# Mutating a nanobody against an archaeal thioredoxin

The target was a thioredoxin, a small thiol reductase, from an unclassified member of the Halobacteriales. The site lay mostly on the loops around its WCGPC motif and on the neighbouring helices.

Target sequence: MTVTLKDFYADWCGPCKTQDPILEDLSEEWTDVEFEKVNVDEQQDVANEYQVRSLPTLVVENDDGIVERFVGVTQAEDIEAAFEKAGA

Starting nanobody: DVQLVESGGGLVQAGGSLRLSCAASGFTFSDYVMYWGRQAPGKGREWVSGITSKGDLTAYASSVKGRFTISRDNAKNTLYLQMNNLKPEDTALYYCARDDNGSFGFEYWGQGTQVTVSS

This is the structural model for those sequences.
């Protein structure tokens, strides 16, 4: 089961910068999770596919689909729970 | 000449609401990401909320998410901030700014509009 976190962000998004160090720390701990950054200004099709309307948005998904979606700055504890739910 | 003129501030009791406006001129408003910032006395500037040129994506600082709503009317060249459930810690000078391709190469916050929230 491949677990992926998609991080939807933009360079103009102030709170996205607050989210970044939280995700960096998680990526060092959860090495079996794929961390994918999606710049919504460069990959509008992906943002539309996931119906992203606010930033930051985190999507945790596995081979079966979307497991959890977070809108706004999200703390590591909630993200880790989603990783476990997805099978990481 | 880029001009951004903020209005709609005032004195309001905690729990109240205000709607800020930012009238833009001197550039093609609909081409730019816009944002609101604020500065409380004795503190640095805080990024509050931003919105894409088409208005299809927004972002909010954690301190205001769920209470503030950014919007724009590109036909009127106007940016808005609806502020609900105001708290004393929201007291600040509020200013709007134009984002220049994420680089912040140009930032303008003229005189701003004062919001004061009493307990």

Numbering runs sequentially along each chain, without an antibody scheme. All structures and outcomes here were predicted by computation, and none was tested experimentally.

In the starting model, the nanobody's V33 (CDR1) and T52 and A59 (CDR2) gathered around target W12. Also in CDR2, L57 lay against target V40, V52 and R53, while T58 made backbone-to-backbone hydrogen bonds with target R53 and L55. From the framework, W47 covered target G14 and P15, and K65 reached target V71 and G72.

## Step 1: L to E at position 57

Changing L to E at position 57 ranked lower than the starting design, which remained the baseline. No reliable pose emerged, but a carboxylate was probably a poor substitute for leucine against target V40 and V52.

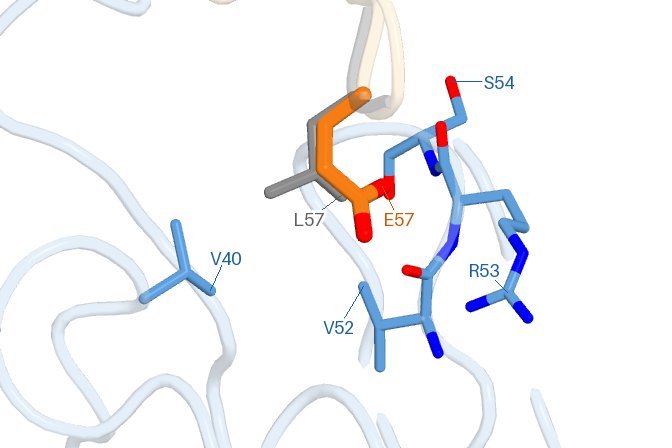
L to E at position 57, overlaid on the earlier pose, with the old side chain gray, the new one orange and target V40, V52, R53 and S54 blue. Here and below, any dashes link polar atoms that lie close in one sampled model; the text follows the consensus of the predictions, so the two can differ.

## Step 2: I to W at position 51

The CDR2 mutation I to W at position 51 scored below the baseline. Isoleucine had only grazed target W12, and the variant could not be placed with confidence. The bulky indole may have disturbed the nanobody's own loop.

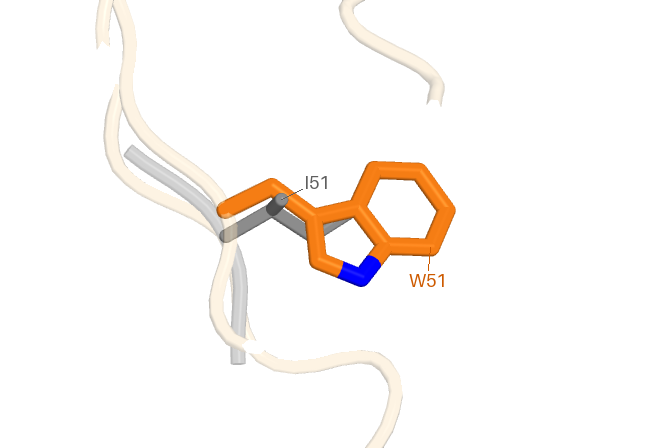
I to W at position 51, with no target residue near enough to draw.

## Step 3: L to V at position 57

With L to V at position 57, predicted affinity was essentially unchanged, and leucine stayed. The nanobody docked differently, with valine against target P21 instead of V40, V52 and R53, so the tie said little about valine's fit in the original patch.

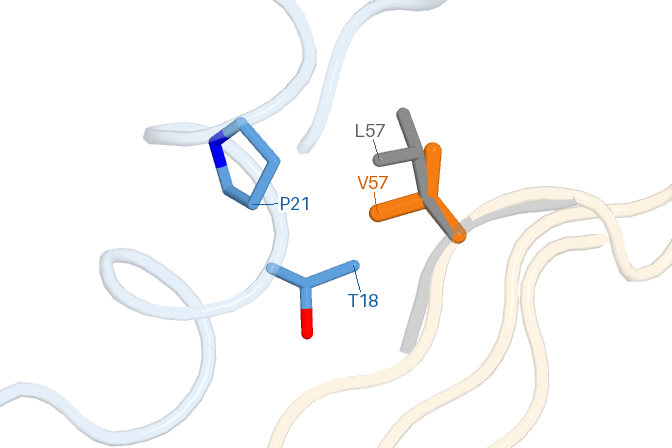
L to V at position 57 near target T18 and P21, with the old binder overlaid on the new pose.

## Step 4: L to P at position 57

Predicted affinity decreased with L to P at position 57. The binding mode became uncertain. Proline may have both covered less of leucine's patch and strained the backbone next to the hydrogen bonds of nanobody T58.

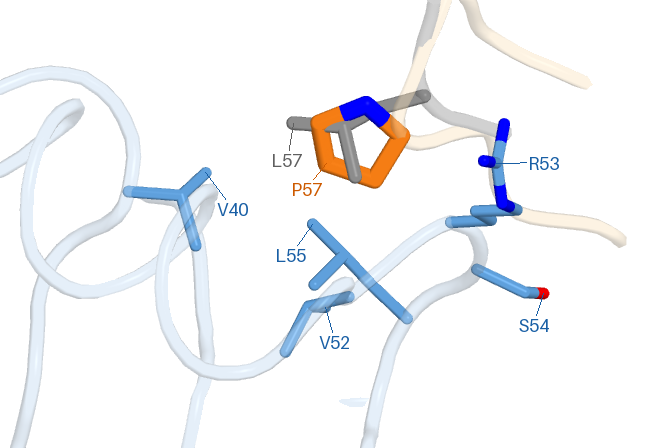
L to P at position 57, with target V40, V52, R53, S54 and L55.

## Step 5: I to V at position 51

I to V at position 51 ranked about level with the baseline and was not kept. Both residues merely brushed target W12, and the similar, beta-branched valine presumably supported the loop as well as isoleucine had.

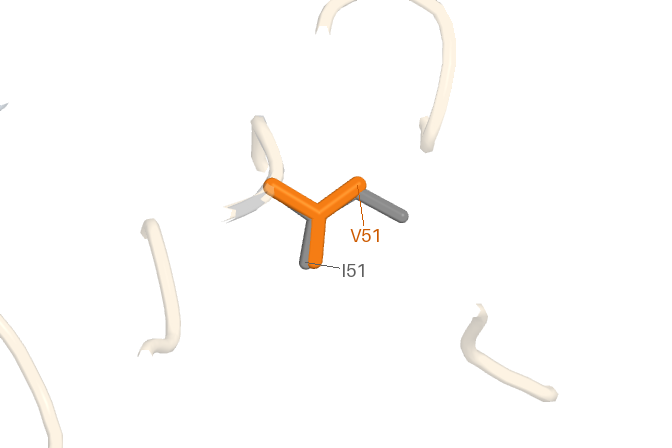
I to V at position 51, with no target residue within drawing range.

## Step 6: T to Y at position 58

T to Y at position 58 ranked higher and became the baseline. The backbone pairing with target R53 and L55 survived. A hydrogen bond to target S54 disappeared, but tyrosine now rested against R53 and S54. Its broad ring probably added useful packing over a segment already held by the main chain.

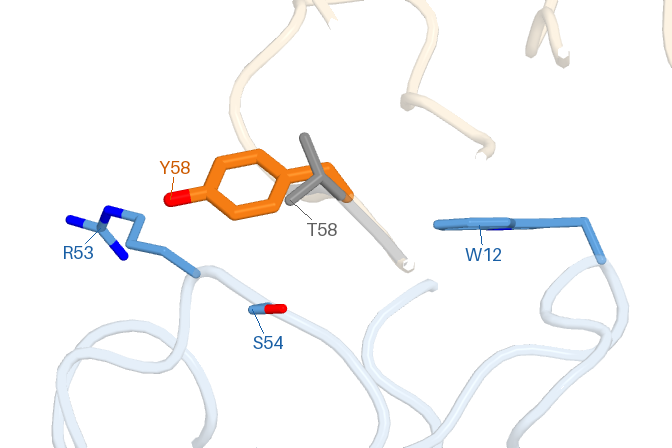
T to Y at position 58, with target W12, R53 and S54.

## Step 7: L to E at position 57

On the Y58 background, L to E at position 57 scored below the baseline. The pose changed, taking the residue from leucine's patch to target P21 and I22, near the like charge of D25. As in the first step, the original greasy patch seemed unsuited to an acid.

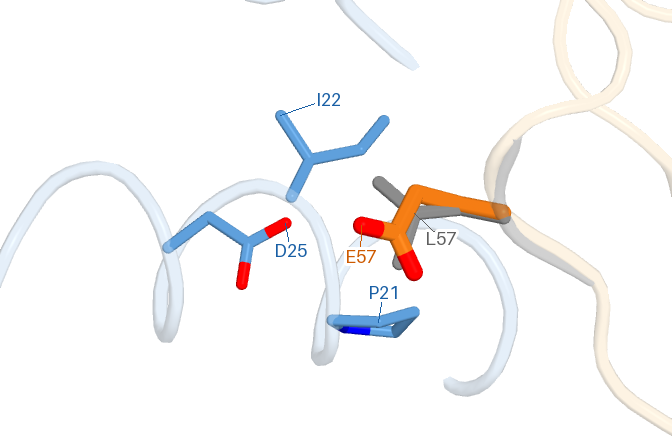
L to E at position 57 near target P21, I22 and D25, with the old binder overlaid on the new pose.

## Step 8: V to A at position 33

V to A at position 33 decreased predicted affinity. Alanine still touched target W12, and nanobody D99 joined it there. However, A59 lost that tryptophan, and K65 no longer packed against target V71 and G72. Valine's size may have helped seat the wider interface.

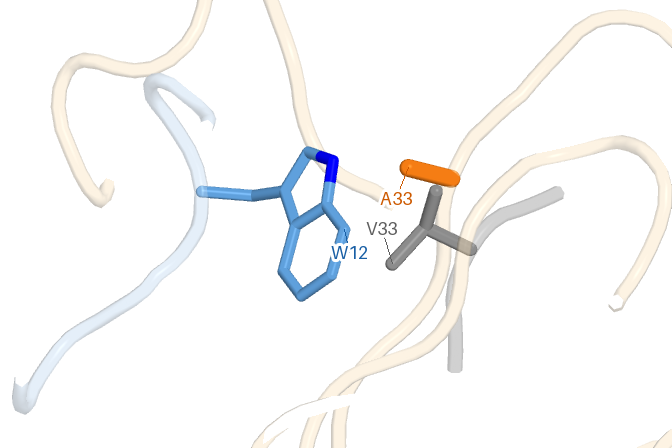
V to A at position 33 beside target W12.

## Step 9: T to D at position 52

The variant with T to D at position 52 scored above the baseline, so D52 was carried forward with Y58. Aspartate made less contact with target W12 than threonine had. Meanwhile nanobody L57 picked up W12, and A59 exchanged W12 for target P15. This repacking may have helped, though the contacts offered no clear explanation.

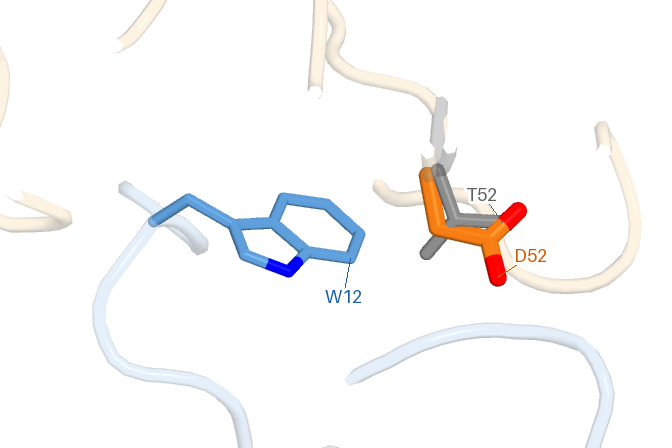
T to D at position 52 beside target W12.

## Step 10: I to Y at position 51

I to Y at position 51 ranked far lower. Isoleucine had hardly any target contact to lose, yet the variant had no dependable pose. With valine tolerated and both aromatics disfavoured, this position probably needed a compact residue to maintain the shape of CDR2.

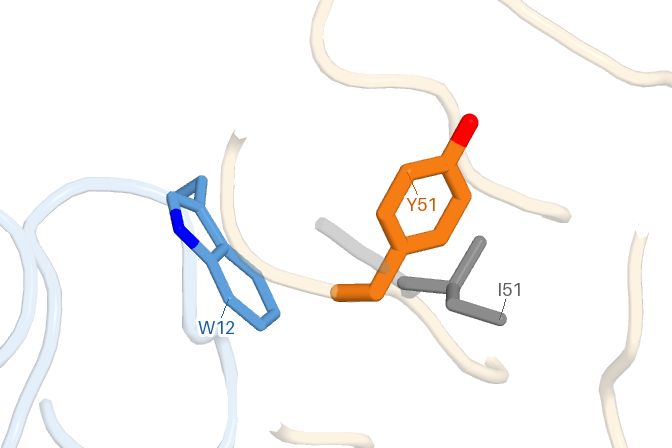
I to Y at position 51, overlaid on the earlier pose, with target W12.

## Step 11: L to F at position 57

Predicted affinity increased with L to F at position 57, which joined D52 and Y58 in the baseline. Phenylalanine kept leucine's contacts with target W12, V40 and R53 and added Q44, A47 and V52. The larger, flat ring apparently filled this mostly nonpolar patch more completely.

Elsewhere, nanobody D52 settled against target W12 and near the like-charged D41, while W47 lost contact with target W12 and C13.

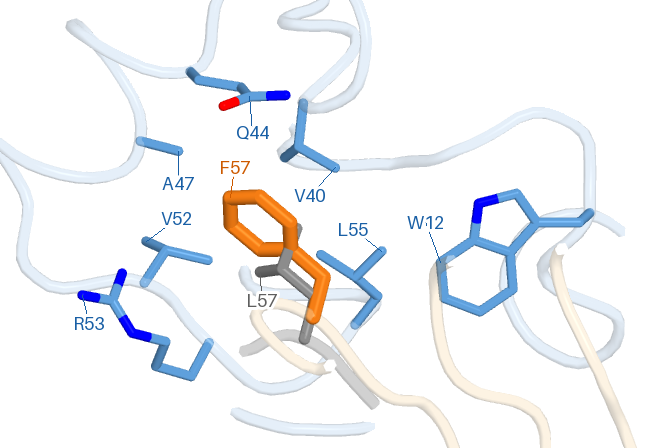
L to F at position 57 among target W12, V40, Q44, A47, V52, R53 and L55.

## Step 12: F to T at position 57

F to T at position 57 scored far below the baseline. Threonine reached only target W12 and L55, giving up V40, Q44, A47, V52 and R53. Nanobody K65 regained target V71, but that was evidently little compensation for the lost ring.

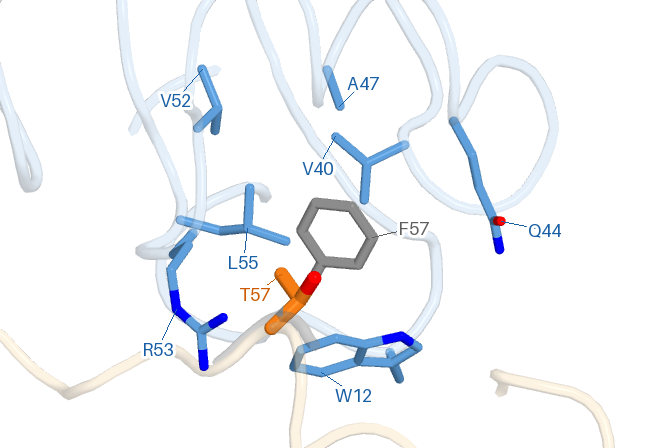
F to T at position 57 among target W12, V40, Q44, A47, V52, R53 and L55.

## Step 13: Y to A at position 58

With Y to A at position 58, predicted affinity decreased sharply. The backbone bonds to target R53 and L55 persisted, but the packing against R53 and S54 vanished, which suggested that the side chain mattered in its own right. Nanobody F57 also lost target Q44, while K65 gained a hydrogen bond to the backbone of target V71.

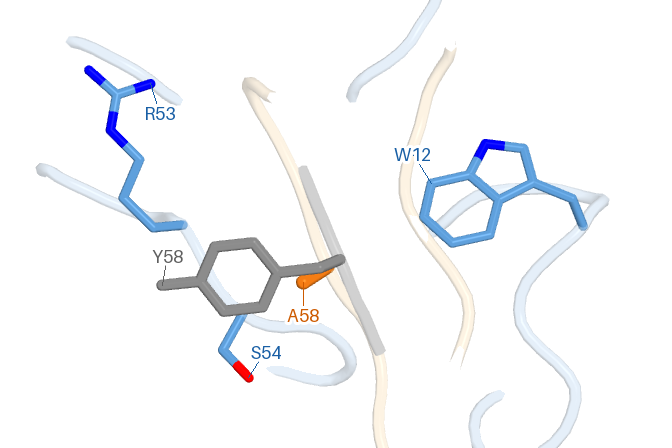
Y to A at position 58, with target W12, R53 and S54.

## Step 14: D to Y at position 52

Mutating D to Y at position 52 gave a design that ranked far lower. Tyrosine stayed against target W12, removed the charge opposition with D41 and hydrogen-bonded to Q44. Those favourable-looking contacts did not account for the loss; the ring may simply have been too large here.

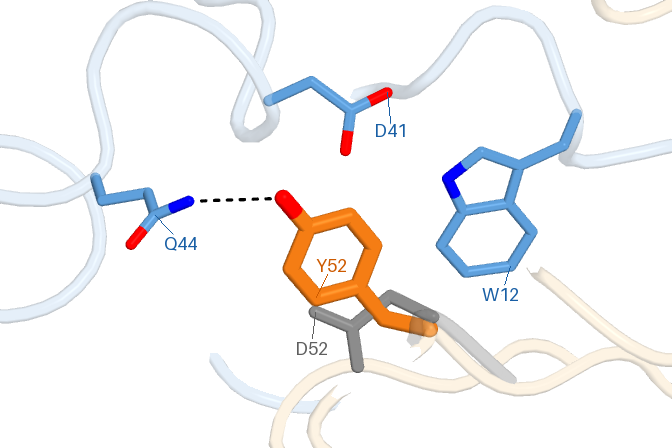
D to Y at position 52, with target W12, D41 and Q44.

## Step 15: F to W at position 57

F to W at position 57 scored below the baseline. Tryptophan retained most of phenylalanine's partners, added target L55 and traded packing against target V52 for a hydrogen bond to its backbone. The indole perhaps exceeded the size that this patch comfortably accepted.

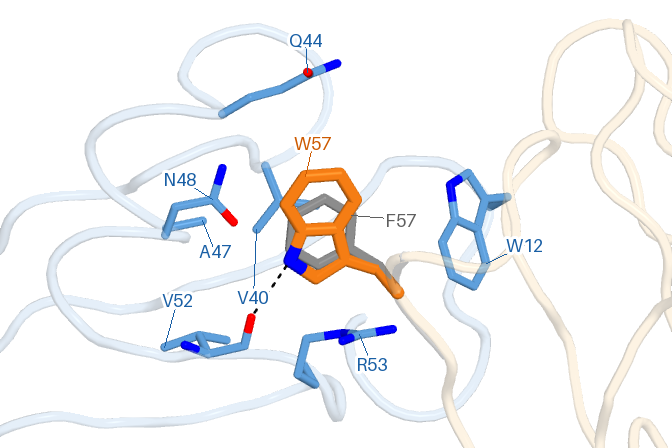
F to W at position 57 among target W12, V40, Q44, A47, N48, V52 and R53.

## Step 16: V to Y at position 33

The design carrying V to Y at position 33 ranked lower. Tyrosine kept target W12 and both touched and hydrogen-bonded to D41, while nanobody W47 regained target C13. The added contacts left the result unexplained, although alanine's earlier loss was also consistent with a preference for intermediate size.

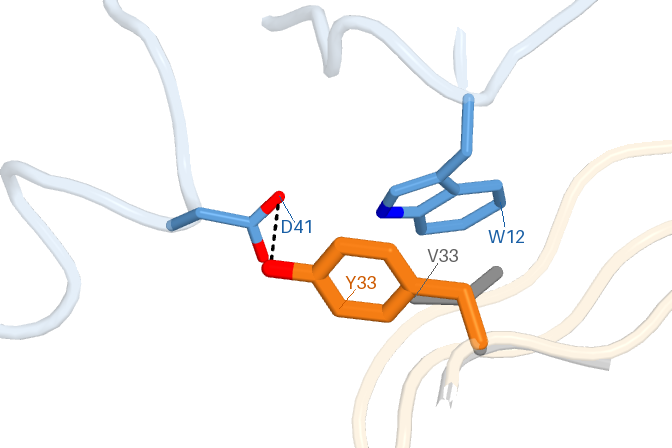
V to Y at position 33, with target W12 and D41.

## Step 17: D to K at position 52

Predicted affinity decreased with D to K at position 52. Lysine formed a salt bridge with target D41 but lost aspartate's contact with W12. Nanobody F104, in CDR3, gained target W12 and C13, and K65 gained V71. An exposed salt bridge often contributes little, and lysine, like tyrosine, may have been too long for this position.

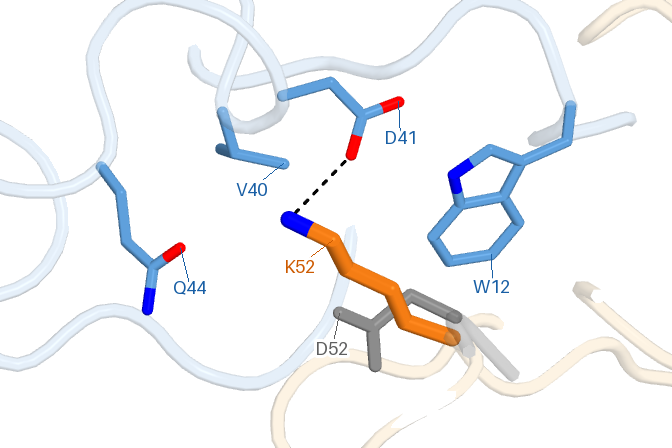
D to K at position 52, with target W12, V40, D41 and Q44.

## The final design

The best design came from step 11 and combined T to D at position 52, L to F at position 57 and T to Y at position 58. It ranked far higher than the start, and its interface was predicted with confidence.

Final nanobody: DVQLVESGGGLVQAGGSLRLSCAASGFTFSDYVMYWGRQAPGKGREWVSGIDSKGDFYAYASSVKGRFTISRDNAKNTLYLQMNNLKPEDTALYYCARDDNGSFGFEYWGQGTQVTVSS

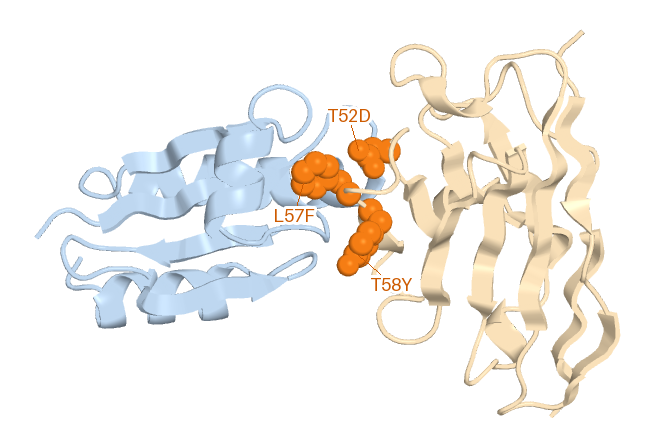
The final complex, with the target pale blue, the nanobody pale orange and the side chains that differ from the start as orange spheres.

## What this target wants from a binder

The predictions favoured an interface built on two adjacent CDR2 aromatics. At position 57, phenylalanine best fitted the patch formed by target W12, V40, Q44, A47, V52 and R53. At position 58, tyrosine combined backbone pairing to target R53 and L55 with packing over R53 and S54.

Beside target W12, they preferred modest side chains: valine at 33 and aspartate at 52, despite the nearby target D41. Position 51 accepted isoleucine or valine. Nanobody W47, A59 and F104 covered the target surface around C13, G14, P15 and K17, and K65 touched G72, but these positions were never varied, so their preferences remained unknown.

The models argued against glutamate, proline, threonine or tryptophan at 57, alanine at 33 or 58, aromatics at 51, tyrosine at 33 or 52, and lysine at 52. At positions 33, 52 and 57, larger side chains that added a hydrogen bond or salt bridge still ranked lower, suggesting that fit counted for more than an extra polar contact.